Scientist: The target is excisionase from Sphingomonadales: MGTTSTIEPIALPPKMAFAAIGVGVTKGYELIAAGELETFKIGRATRITTSSIKALVARRLEAQSKDAA

The starting antibody Fv, numbered sequentially along its heavy (H:) and light (L:) chains, is: VH: QVQLVESGGGLVQPGGSLRLSCAASGLTLSNDWMNWVRQAPGKGLEWVSVILRSGNTFYADSVKGRFTISRHNSKNTLYLEMNSLRPEDTAVYYCARLGIDYGTSEYVWGQGTTVTVSS VL: DIQLTQSPSSLSASVGDRVTITCQASQDIFFFLNWYQQKPGKAPKLLIYDASNLHTGVPSRFSASGSGTDFTFTISSLQPEDIATYYCQHDLSLLSPHPTFGGGTKVEIK

Predicted complex (target, then binder):
Amino acid sequence: MGTTSTIEPIALPPKMAFAAIGVGVTKGYELIAAGELETFKIGRATRITTSSIKALVARRLEAQSKDAA
Amino acid sequence: QVQLVESGGGLVQPGGSLRLSCAASGLTLSNDWMNWVRQAPGKGLEWVSVILRSGNTFYADSVKGRFTISRHNSKNTLYLEMNSLRPEDTAVYYCARLGIDYGTSEYVWGQGTTVTVSS
Amino acid sequence: DIQLTQSPSSLSASVGDRVTITCQASQDIFFFLNWYQQKPGKAPKLLIYDASNLHTGVPSRFSASGSGTDFTFTISSLQPEDIATYYCQHDLSLLSPHPTFGGGTKVEIK
């Protein structure tokens, strides 16, 4: 993983991650289940890596551009 | 070691044309969004163009219709074809991977190639 | 299009001073903002990615924070080698498939 040199990956709580990609809770957890968002736990709390969020945004922009052509 | 090396810059008259090249090593260009970014003397960084993994392209308004970004996958080389050059296109041109692909954290810039458009 | 407004455009400070640079985005860009350092005659160098993450090998005196539209970059104790121009850069978001750069902040030693 090519994240920072810090011990922990940079990550957001699910609510913030879903807002950044423009989806609701139901779709957000569907994306997690599909493996499109990378997660880990801190205790019981789920965190979503910023690298996977950015990768998903890039994939959606690529799909959007193709559709617009 | 990941490396981007630009070439093809030079002195050209207004209205002229140049083709810039960016040779990549240590990475596969078709796996990433690849950008051209320029910097006029004494000025800030200005995004010029991007080519997506899909091959779709986008351009800054200042270069639309005059510049064409492309890549040659088997040569692992990015290109910027510049036509109808103007004095305001004078700049150092960088090719850059700006970190879109999941699984890499490498933000890579070349050292730049200089384009001077002058009568 | 996303526009980034950096402040100040230039500053002078003494060695050891705390330096703060701000970047304001024209729209909510969440955490999709990076900070670069550029020394004269060199390509830009990434310092901070995704709003607050220190890139590998970057000294800990550099830090950044913010989300949404308001972002801050800080050098906790300015060193002579930190003389450079600093740029914020909007990575990519659902609003725009292309990056944008702020106007830059030139940092000099008094």
């Amino acid at each position: 993983m090519g994240t920072t040199s810090t011990i922990e990956p940079i990550a957001l709580p699910p609510k913030m991650a879903f807002a950044a990609i423009g989806v609701g809770v139901t779709k957000g957890y569907e994306l997690i289940a599909a493996g499109e968002l990378e997660t880990f736990k801190i205790g019981r709390a789920t965190r979503i890596t910023t690298s996977s969020i950015k990768a998903l945004v890039a994939r959606r922009l690529e799909a959007q551009s193709k559709d617009a052509a | 070691q990941v490396q981007l090396v630009e070439s093809g810059g030079g002195l050209v008259q207004p209205g002229g044309s140049l083709r810039l090249s960016c040779a990549a090593s240590g990475l596969t260009l078709s796996n990433d969004w690849m950008n051209w970014v320029r910097q006029a003397p004494g000025k800030g960084l200005e995004w010029v163009s991007v080519i997506l993994r899909s091959g779709n392209t986008f351009y800054a308004d200042s270069v639309k219709g005059r510049f064409t970004i492309s890549r040659h996958n088997s040569k692992n080389t990015l290109y910027l074809e510049m036509n109808s050059l103007r004095p305001e296109d004078t700049a150092v041109y960088y090719c850059a991977r700006l970190g879109i692909d999941y699984g890499t954290s490498e933000y890579v810039w070349g050292q730049g190639t200089t384009v001077t458009v002058s009568s | 299009d996303i526009q980034l407004t950096q402040s100040p455009s230039s500053l002078s400070a003494s060695v050891g001073d705390r330096v703060t640079i701000t970047c304001q985005a024209s729209q909510d860009i969440f955490f999709f903002l990076n900070w670069y350092q550029q020394k004269p005659g060199k390509a830009p160098k990434l310092l901070i990615y995704d709003a607050s993450n220190l890139h590998t090998g970057v000294p800990s005196r550099f830090s950044a924070s913010g989300s949404g539209t308001d972002f801050t970059f800080t050098i906790s104790s300015l060193q002579p080698e930190d003389i450079a121009t600093y740029y914020c850069q909007h990575d990519l978001s659902l609003l725009s498939p292309h990056p944008t750069f702020g106007g830059g902040t030139k940092v000099e030693i008094k």

Colleague: All structures and outcomes here are computed, with no experimental confirmation.

Scientist: What is the expected outcome of L:L54→M with L:L92→S?

Colleague: Probably unchanged binding, so the starting design remains the incumbent. L:M54 grazes target T6, while serine in CDR-L3 keeps the leucine's faint contact with target L61 but not V57. H:W33 stops packing on target E62 and L:D91 loses its salt bridge to target K54, at no evident net cost.

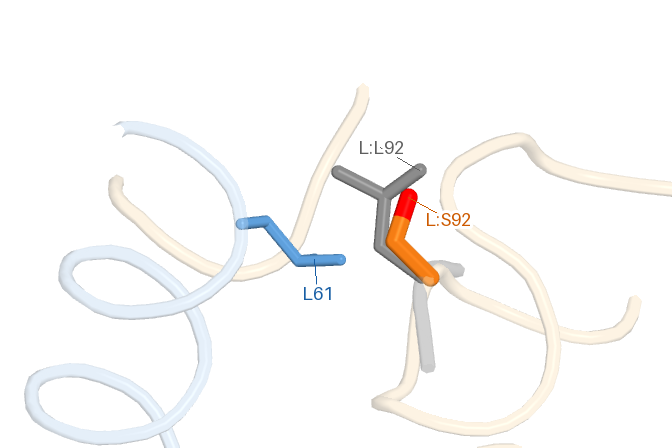
L:L92→S beside target L61, with old side chains gray, new ones orange and target residues blue. These views use one predicted model apiece and draw its polar contacts as dashes; some don't hold up in repeat predictions, and the text doesn't count them.

Scientist: Evaluate the effect of H:Y102→G and L:S93→G on affinity.

Colleague: Predicted affinity decreases. The CDR-H3 tyrosine lies against target A55, and the serine skims V57 and L61. The variant cannot be placed reliably, but glycines may both remove contact surface and loosen the loops.

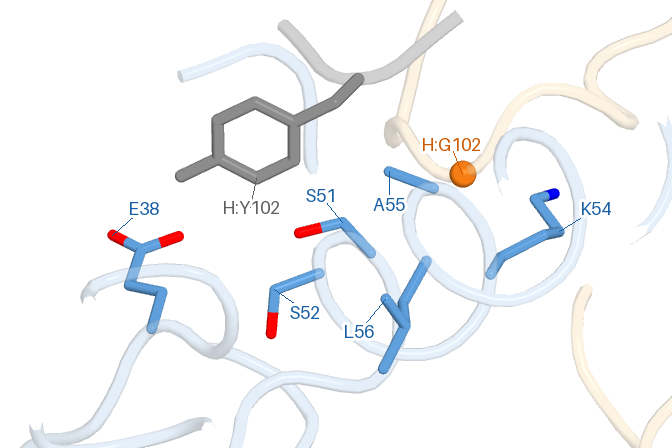
H:Y102→G overlaid on the incumbent's pose, near target K54 and A55.

Scientist: Explain what H:W33→F, H:S54→G, H:I100→L and L:S93→G do to binding.

Colleague: They severely impair predicted binding, leaving the pose uncertain. H:W33 in CDR-H1 covers target A58, L61 and E62 and hydrogen-bonds to E62. Phenylalanine cannot donate that bond, which makes it a suspect, though three lightly contacting residues change too.

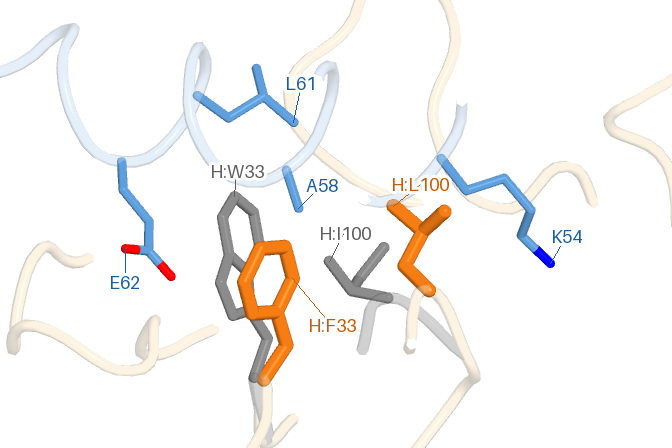
H:W33→F and H:I100→L with target K54, A58, L61 and E62.

Scientist: What should we expect from H:N56→W with L:F30→I?

Colleague: Probably diminished binding, with no dependable pose. The asparagine brushes target E62, S65 and K66, a polar patch that may not suit tryptophan. Isoleucine also removes the flat CDR-L1 ring resting on target A19 and A20.

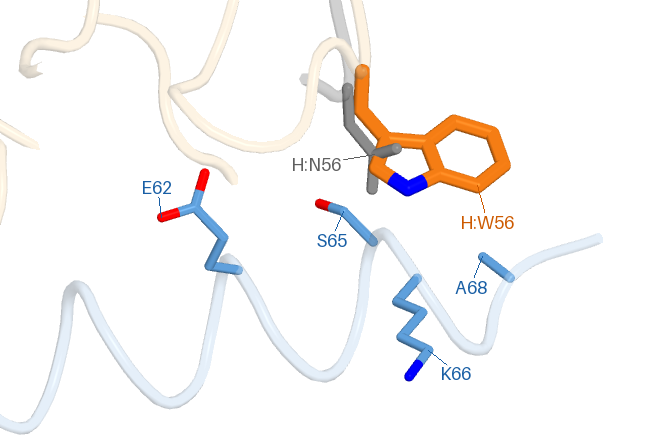
H:N56→W near target E62, S65 and K66.

Scientist: How do H:F58→G, H:G103→P, L:N53→R and L:S93→N affect affinity?

Colleague: Predicted affinity increases, and this variant becomes the incumbent. The pose shifts. Position H:58 gives up target S65, and L:53 in CDR-L2 trades packing on I10 for light contact with I7, E8 and P9. H:P103 makes no lasting contact, and L:N93 skims V57 and L61 as serine did.

Elsewhere, L:F30 gains target M16 and L:F32 takes over T50 from L:F31, while the H:W33 packing on E62 and the L:D91 salt bridge disappear. The shift may matter, but no single mutation can take the credit.

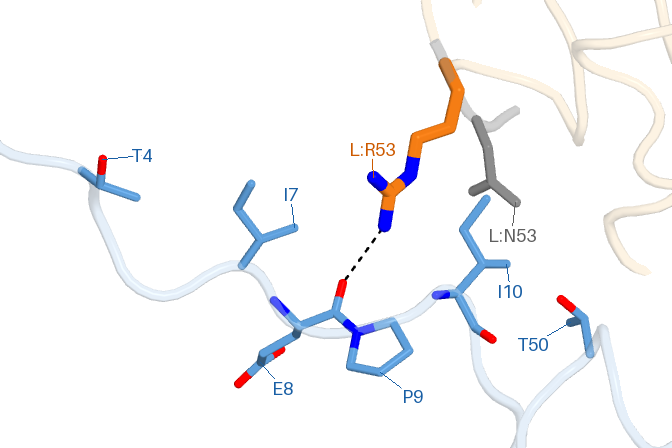
L:N53→R beside target I7, E8, P9 and I10.

Scientist: What do H:L98→S, L:L92→G, L:N93→S and L:L95→N do?

Colleague: They greatly weaken modelled binding. In the incumbent, L:L92 packs against target K54 and V57; glycine loses both. L:N95 drops faint contacts with L61 and Q64, while H:98 and L:93 change little at the interface. H:I100 also leaves K54 and V57, and H:N56 loses its bond to the Q64 backbone. Extra packing by L:L94 apparently cannot compensate.

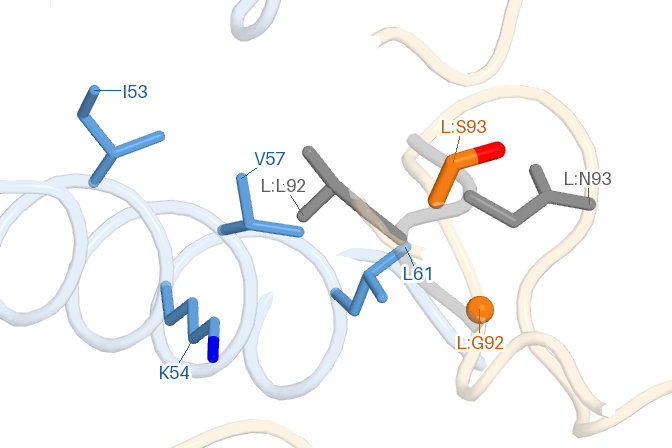
L:L92→G and L:N93→S near target K54, V57 and L61.

Scientist: What is the expected outcome of L:F32→W with L:D50→E?

Colleague: Probably weaker binding. L:F32 spans target L12, T50 and K54, but tryptophan keeps only T50. Glutamate packs on I10 without the aspartate's salt bridge to K54, and H:R53 loses its bridge to E62. Both mutations preserve chemical character, which suggests that size matters around this lysine.

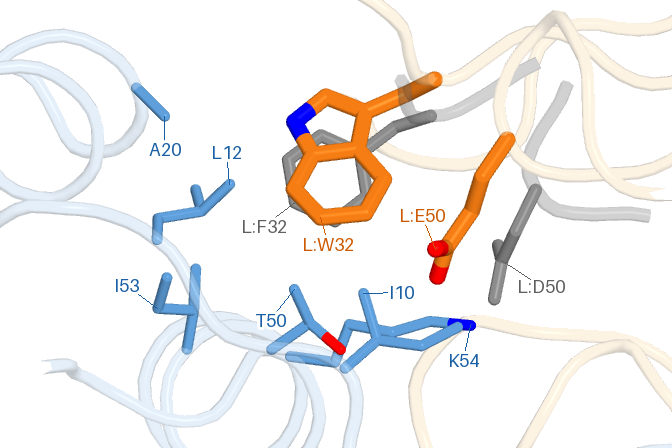
L:F32→W and L:D50→E with target I10, L12, T50 and K54.

Scientist: Evaluate H:L52→E together with H:N56→K.

Colleague: Predicted affinity falls sharply, and the placement is unreliable. In CDR-H2, the leucine rests on target E62 and the asparagine bonds to the Q64 backbone. Glutamate could repel E62, and lysine may be too long to preserve that bond.

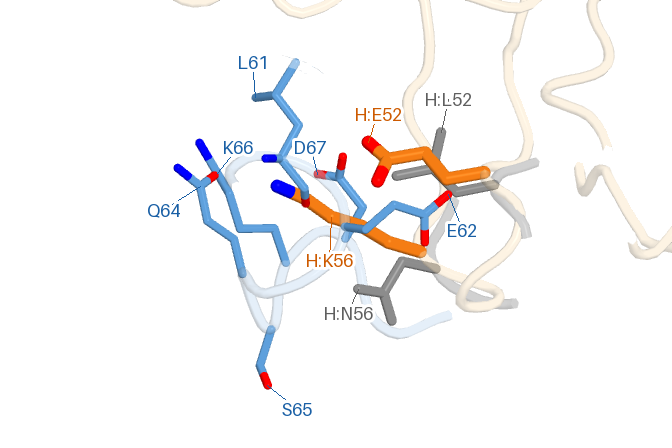
H:L52→E and H:N56→K overlaid on the incumbent's pose, near target E62, Q64 and K66.

Scientist: Explain what H:L52→P and H:G58→F do.

Colleague: They strongly impair predicted binding. Proline only grazes target E62, where leucine packs, and may distort the loop. The restored phenylalanine regains S65, H:N56 moves its backbone bond from Q64 to S65, and H:W33 exchanges A58 for E62. Recovering old contacts is evidently not enough.

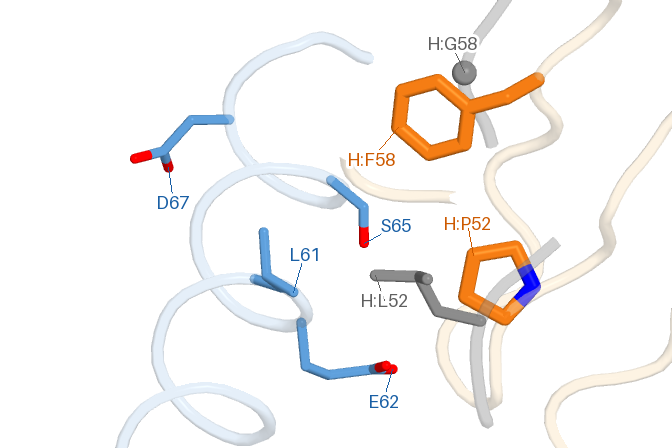
H:L52→P and H:G58→F near target L61, E62 and S65.

Scientist: What is likely with H:T57→V and H:I100→V?

Colleague: Probably little change in binding, so the incumbent stays. H:57 loses a marginal contact with target K66. In CDR-H3, the shorter valine keeps K54 and A58 but no longer packs on V57, suggesting some tolerance for a smaller hydrophobic residue.

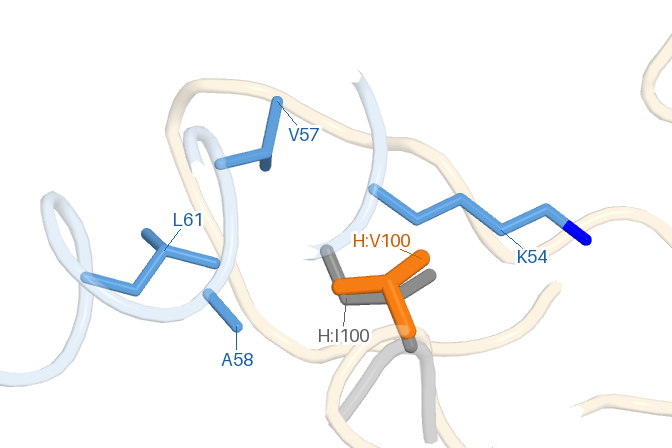
H:I100→V against target K54, V57 and A58.

Scientist: Evaluate H:T104→P, L:F30→Y, L:L94→V and L:S96→A.

Colleague: Computed affinity decreases. Proline lacks the hydroxyl of H:T104, and the hydrogen bond to target K54 vanishes. Tyrosine keeps A19 and A20 but loses M16, and valine keeps V57 but loses I21. L:96 still skims L61. Several small losses may add up.

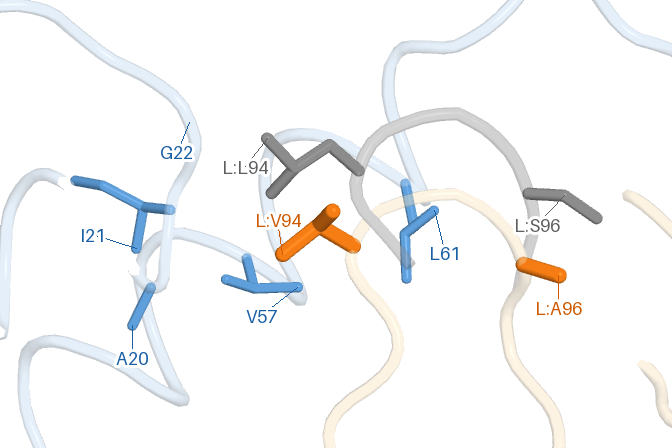
L:L94→V and L:S96→A near target I21, V57 and L61.

Scientist: What do L:F31→L and L:S52→T do to binding?

Colleague: They enhance predicted binding, giving a new incumbent. Leucine packs on target L12 as phenylalanine did, and threonine adds a light touch on I10. Nearby, L:F32 gains I53, L:D50 hydrogen-bonds to T50, and L:D91 recovers its K54 salt bridge, although H:R53 loses its bridge to E62. Perhaps the smaller L:31 lets its neighbours settle closer, but the two mutations cannot be separated.

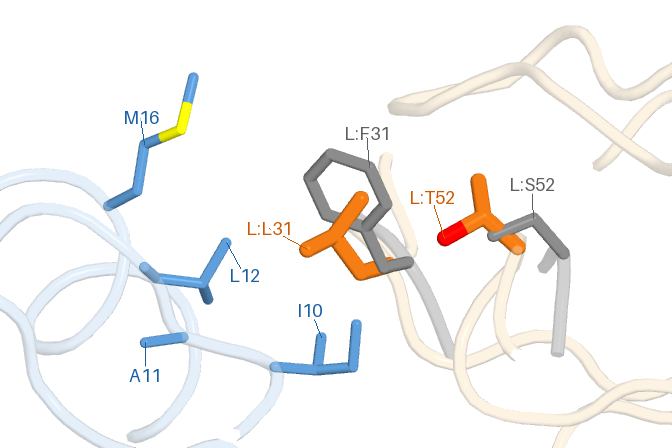
L:F31→L and L:S52→T beside target I10 and L12.

Scientist: What is the expected outcome of H:I100→V, L:I29→V, L:R53→N and L:L92→F?

Colleague: Probably much weaker binding. L:N53 keeps target I10 but loses the bond that arginine now makes to the E8 backbone. H:V100 again loses V57, and L:29 stays off the interface. Yet L:F92 adds A20 and I53 to the leucine's contacts, and H:R53 regains its salt bridge, so contacts alone don't explain so large a drop.

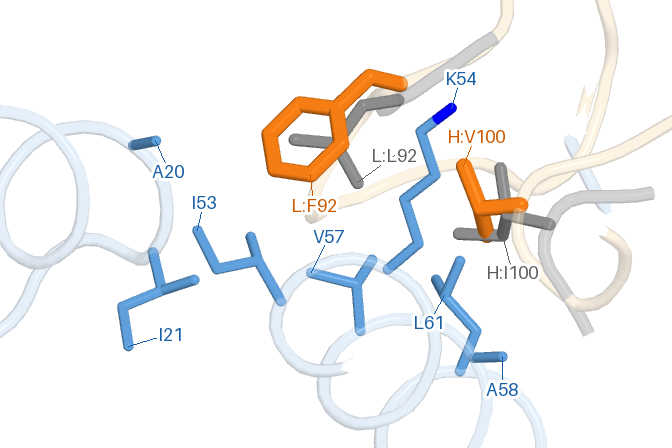
H:I100→V and L:L92→F with target A20, I53, K54 and V57.

Scientist: How does affinity respond to H:L52→G, L:R53→K, L:L92→I and L:L95→S?

Colleague: It is predicted to drop steeply, with no trustworthy pose. Glycine removes the side chain lying on target E62, lysine may not reproduce the E8 backbone bond, and isoleucine may fit K54 and V57 differently. L:L95 only brushes L61 to begin with. The blame cannot be apportioned.

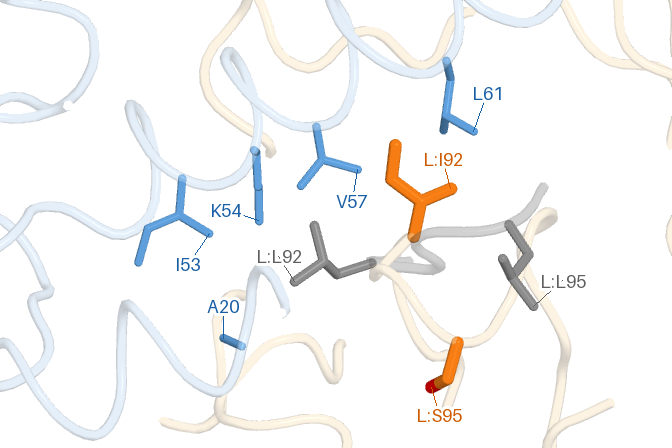
L:L92→I and L:L95→S overlaid on the incumbent's pose, near target K54, V57 and L61.

Scientist: Explain the effect of H:L52→K, H:S54→E, L:F30→Y and L:P97→Y.

Colleague: They badly impair modelled binding, and the arrangement is uncertain. H:L52 packs on target E62 and H:S54 hydrogen-bonds to it. Lysine might attract E62, but glutamate would replace a donor with a repelling charge. The tyrosines alter positions facing A19, A20 and L61.

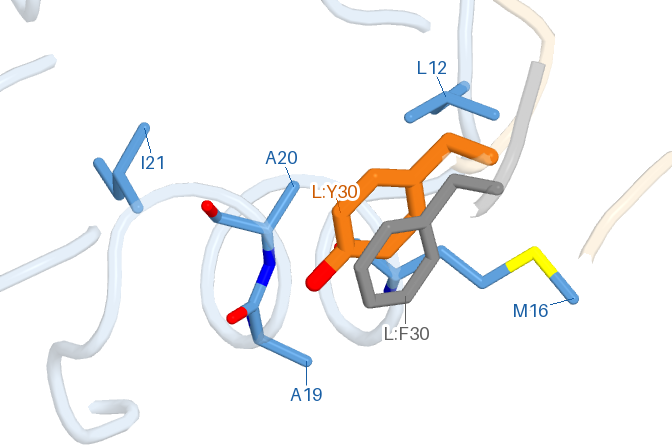
L:F30→Y overlaid on the incumbent's pose, near target A19 and A20.

Scientist: What should we expect from L:L95→F with L:P97→W?

Colleague: Probably diminished binding. Both original residues graze target L61. Phenylalanine does likewise, tryptophan packs against it, and H:R53 regains its E62 salt bridge. These contacts don't account for the decline; losing proline might unsettle CDR-L3.

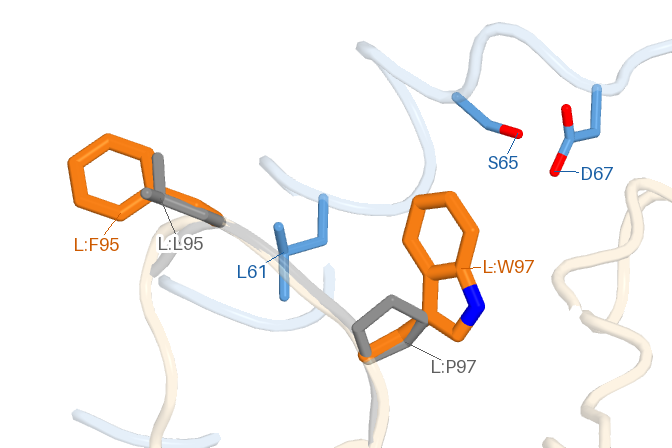
L:L95→F and L:P97→W near target L61 and S65.

Scientist: Evaluate L:F32→W with L:N93→T.

Colleague: Predicted affinity decreases greatly, and no pose is convincing. L:F32 now sits among target L12, T50, I53 and K54, whereas L:N93 merely skims V57 and L61. Both variants with this tryptophan fare poorly, suggesting it is too bulky, though it never appears alone.

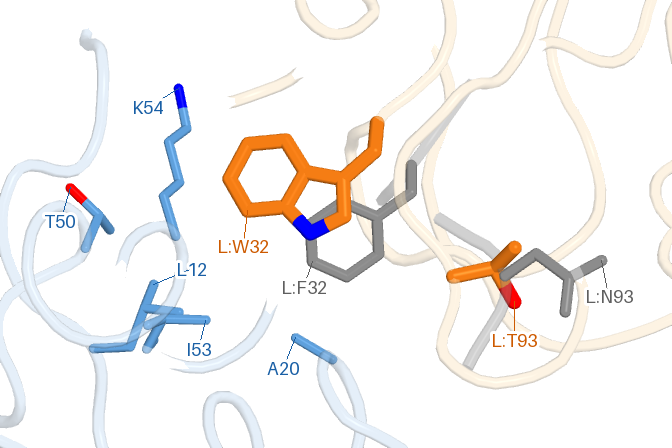
L:F32→W and L:N93→T with target L12, T50, I53 and K54.

Scientist: What do H:D101→G, L:R53→T, L:D91→N and L:L92→M do?

Colleague: They impair predicted binding. Neutral L:N91 loses the salt bridge to target K54, and L:T53 keeps I10 but loses the E8 bond. Methionine preserves the leucine's packing, and H:G101 only brushes the helix. H:T104 also loses its K54 bond and H:I100 leaves A58, while L:L31 gains I10 and T50. The lost polar contacts plausibly outweigh those gains.

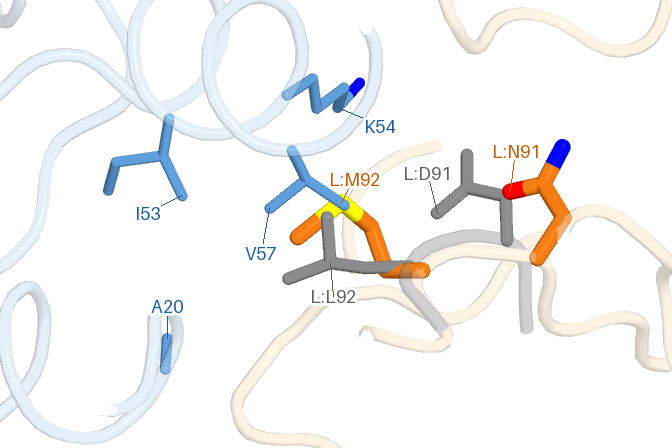
L:L92→M and L:D91→N near target I53, K54 and V57.

Scientist: Which design is best overall?

Colleague: The incumbent carrying H:F58→G, H:G103→P, L:F31→L, L:S52→T, L:N53→R and L:S93→N. It has a confidently modelled interface and is predicted to bind far better than the start: VH: QVQLVESGGGLVQPGGSLRLSCAASGLTLSNDWMNWVRQAPGKGLEWVSVILRSGNTGYADSVKGRFTISRHNSKNTLYLEMNSLRPEDTAVYYCARLGIDYPTSEYVWGQGTTVTVSS VL: DIQLTQSPSSLSASVGDRVTITCQASQDIFLFLNWYQQKPGKAPKLLIYDATRLHTGVPSRFSASGSGTDFTFTISSLQPEDIATYYCQHDLNLLSPHPTFGGGTKVEIK

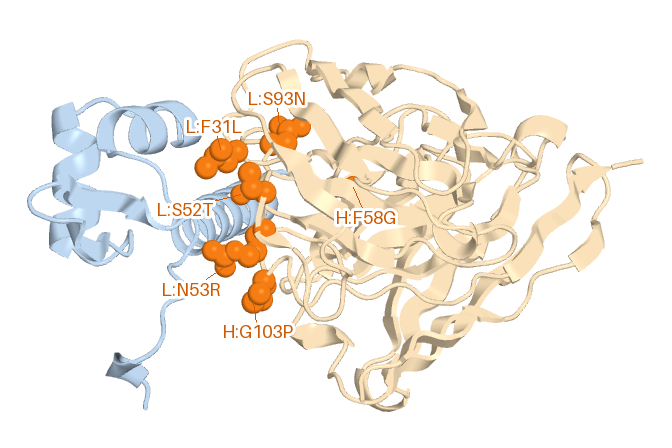
The whole final complex, with the target pale blue, the binder pale orange and side chains that differ from the start as orange spheres.

Scientist: What does this target want from a binder?

Colleague: The predictions favor polar partners for two charged helix residues. Target K54 takes salt bridges from the short acids L:D50 and L:D91 and a hydrogen bond from H:T104. Target E62 takes hydrogen bonds from H:W33, H:R53 and H:S54, with leucine at H:52 packed against it. At the edges, L:R53 and H:N56 bond to the backbone of target E8 and S65.

They also favor well-fitted hydrophobic side chains: L:F30 on target A19 and A20, L:L31 on L12, L:F32 against L12 and I53, L:L92 and L:L94 around V57, and isoleucine or valine at H:100 on A58.

They disfavor variants that replace H:L52, enlarge L:F32, add acids beside target E62 or weaken the partners of K54, and extra aromatic packing from CDR-L3 brings no predicted gain. Because every variant combines mutations, these single-position preferences remain inferences.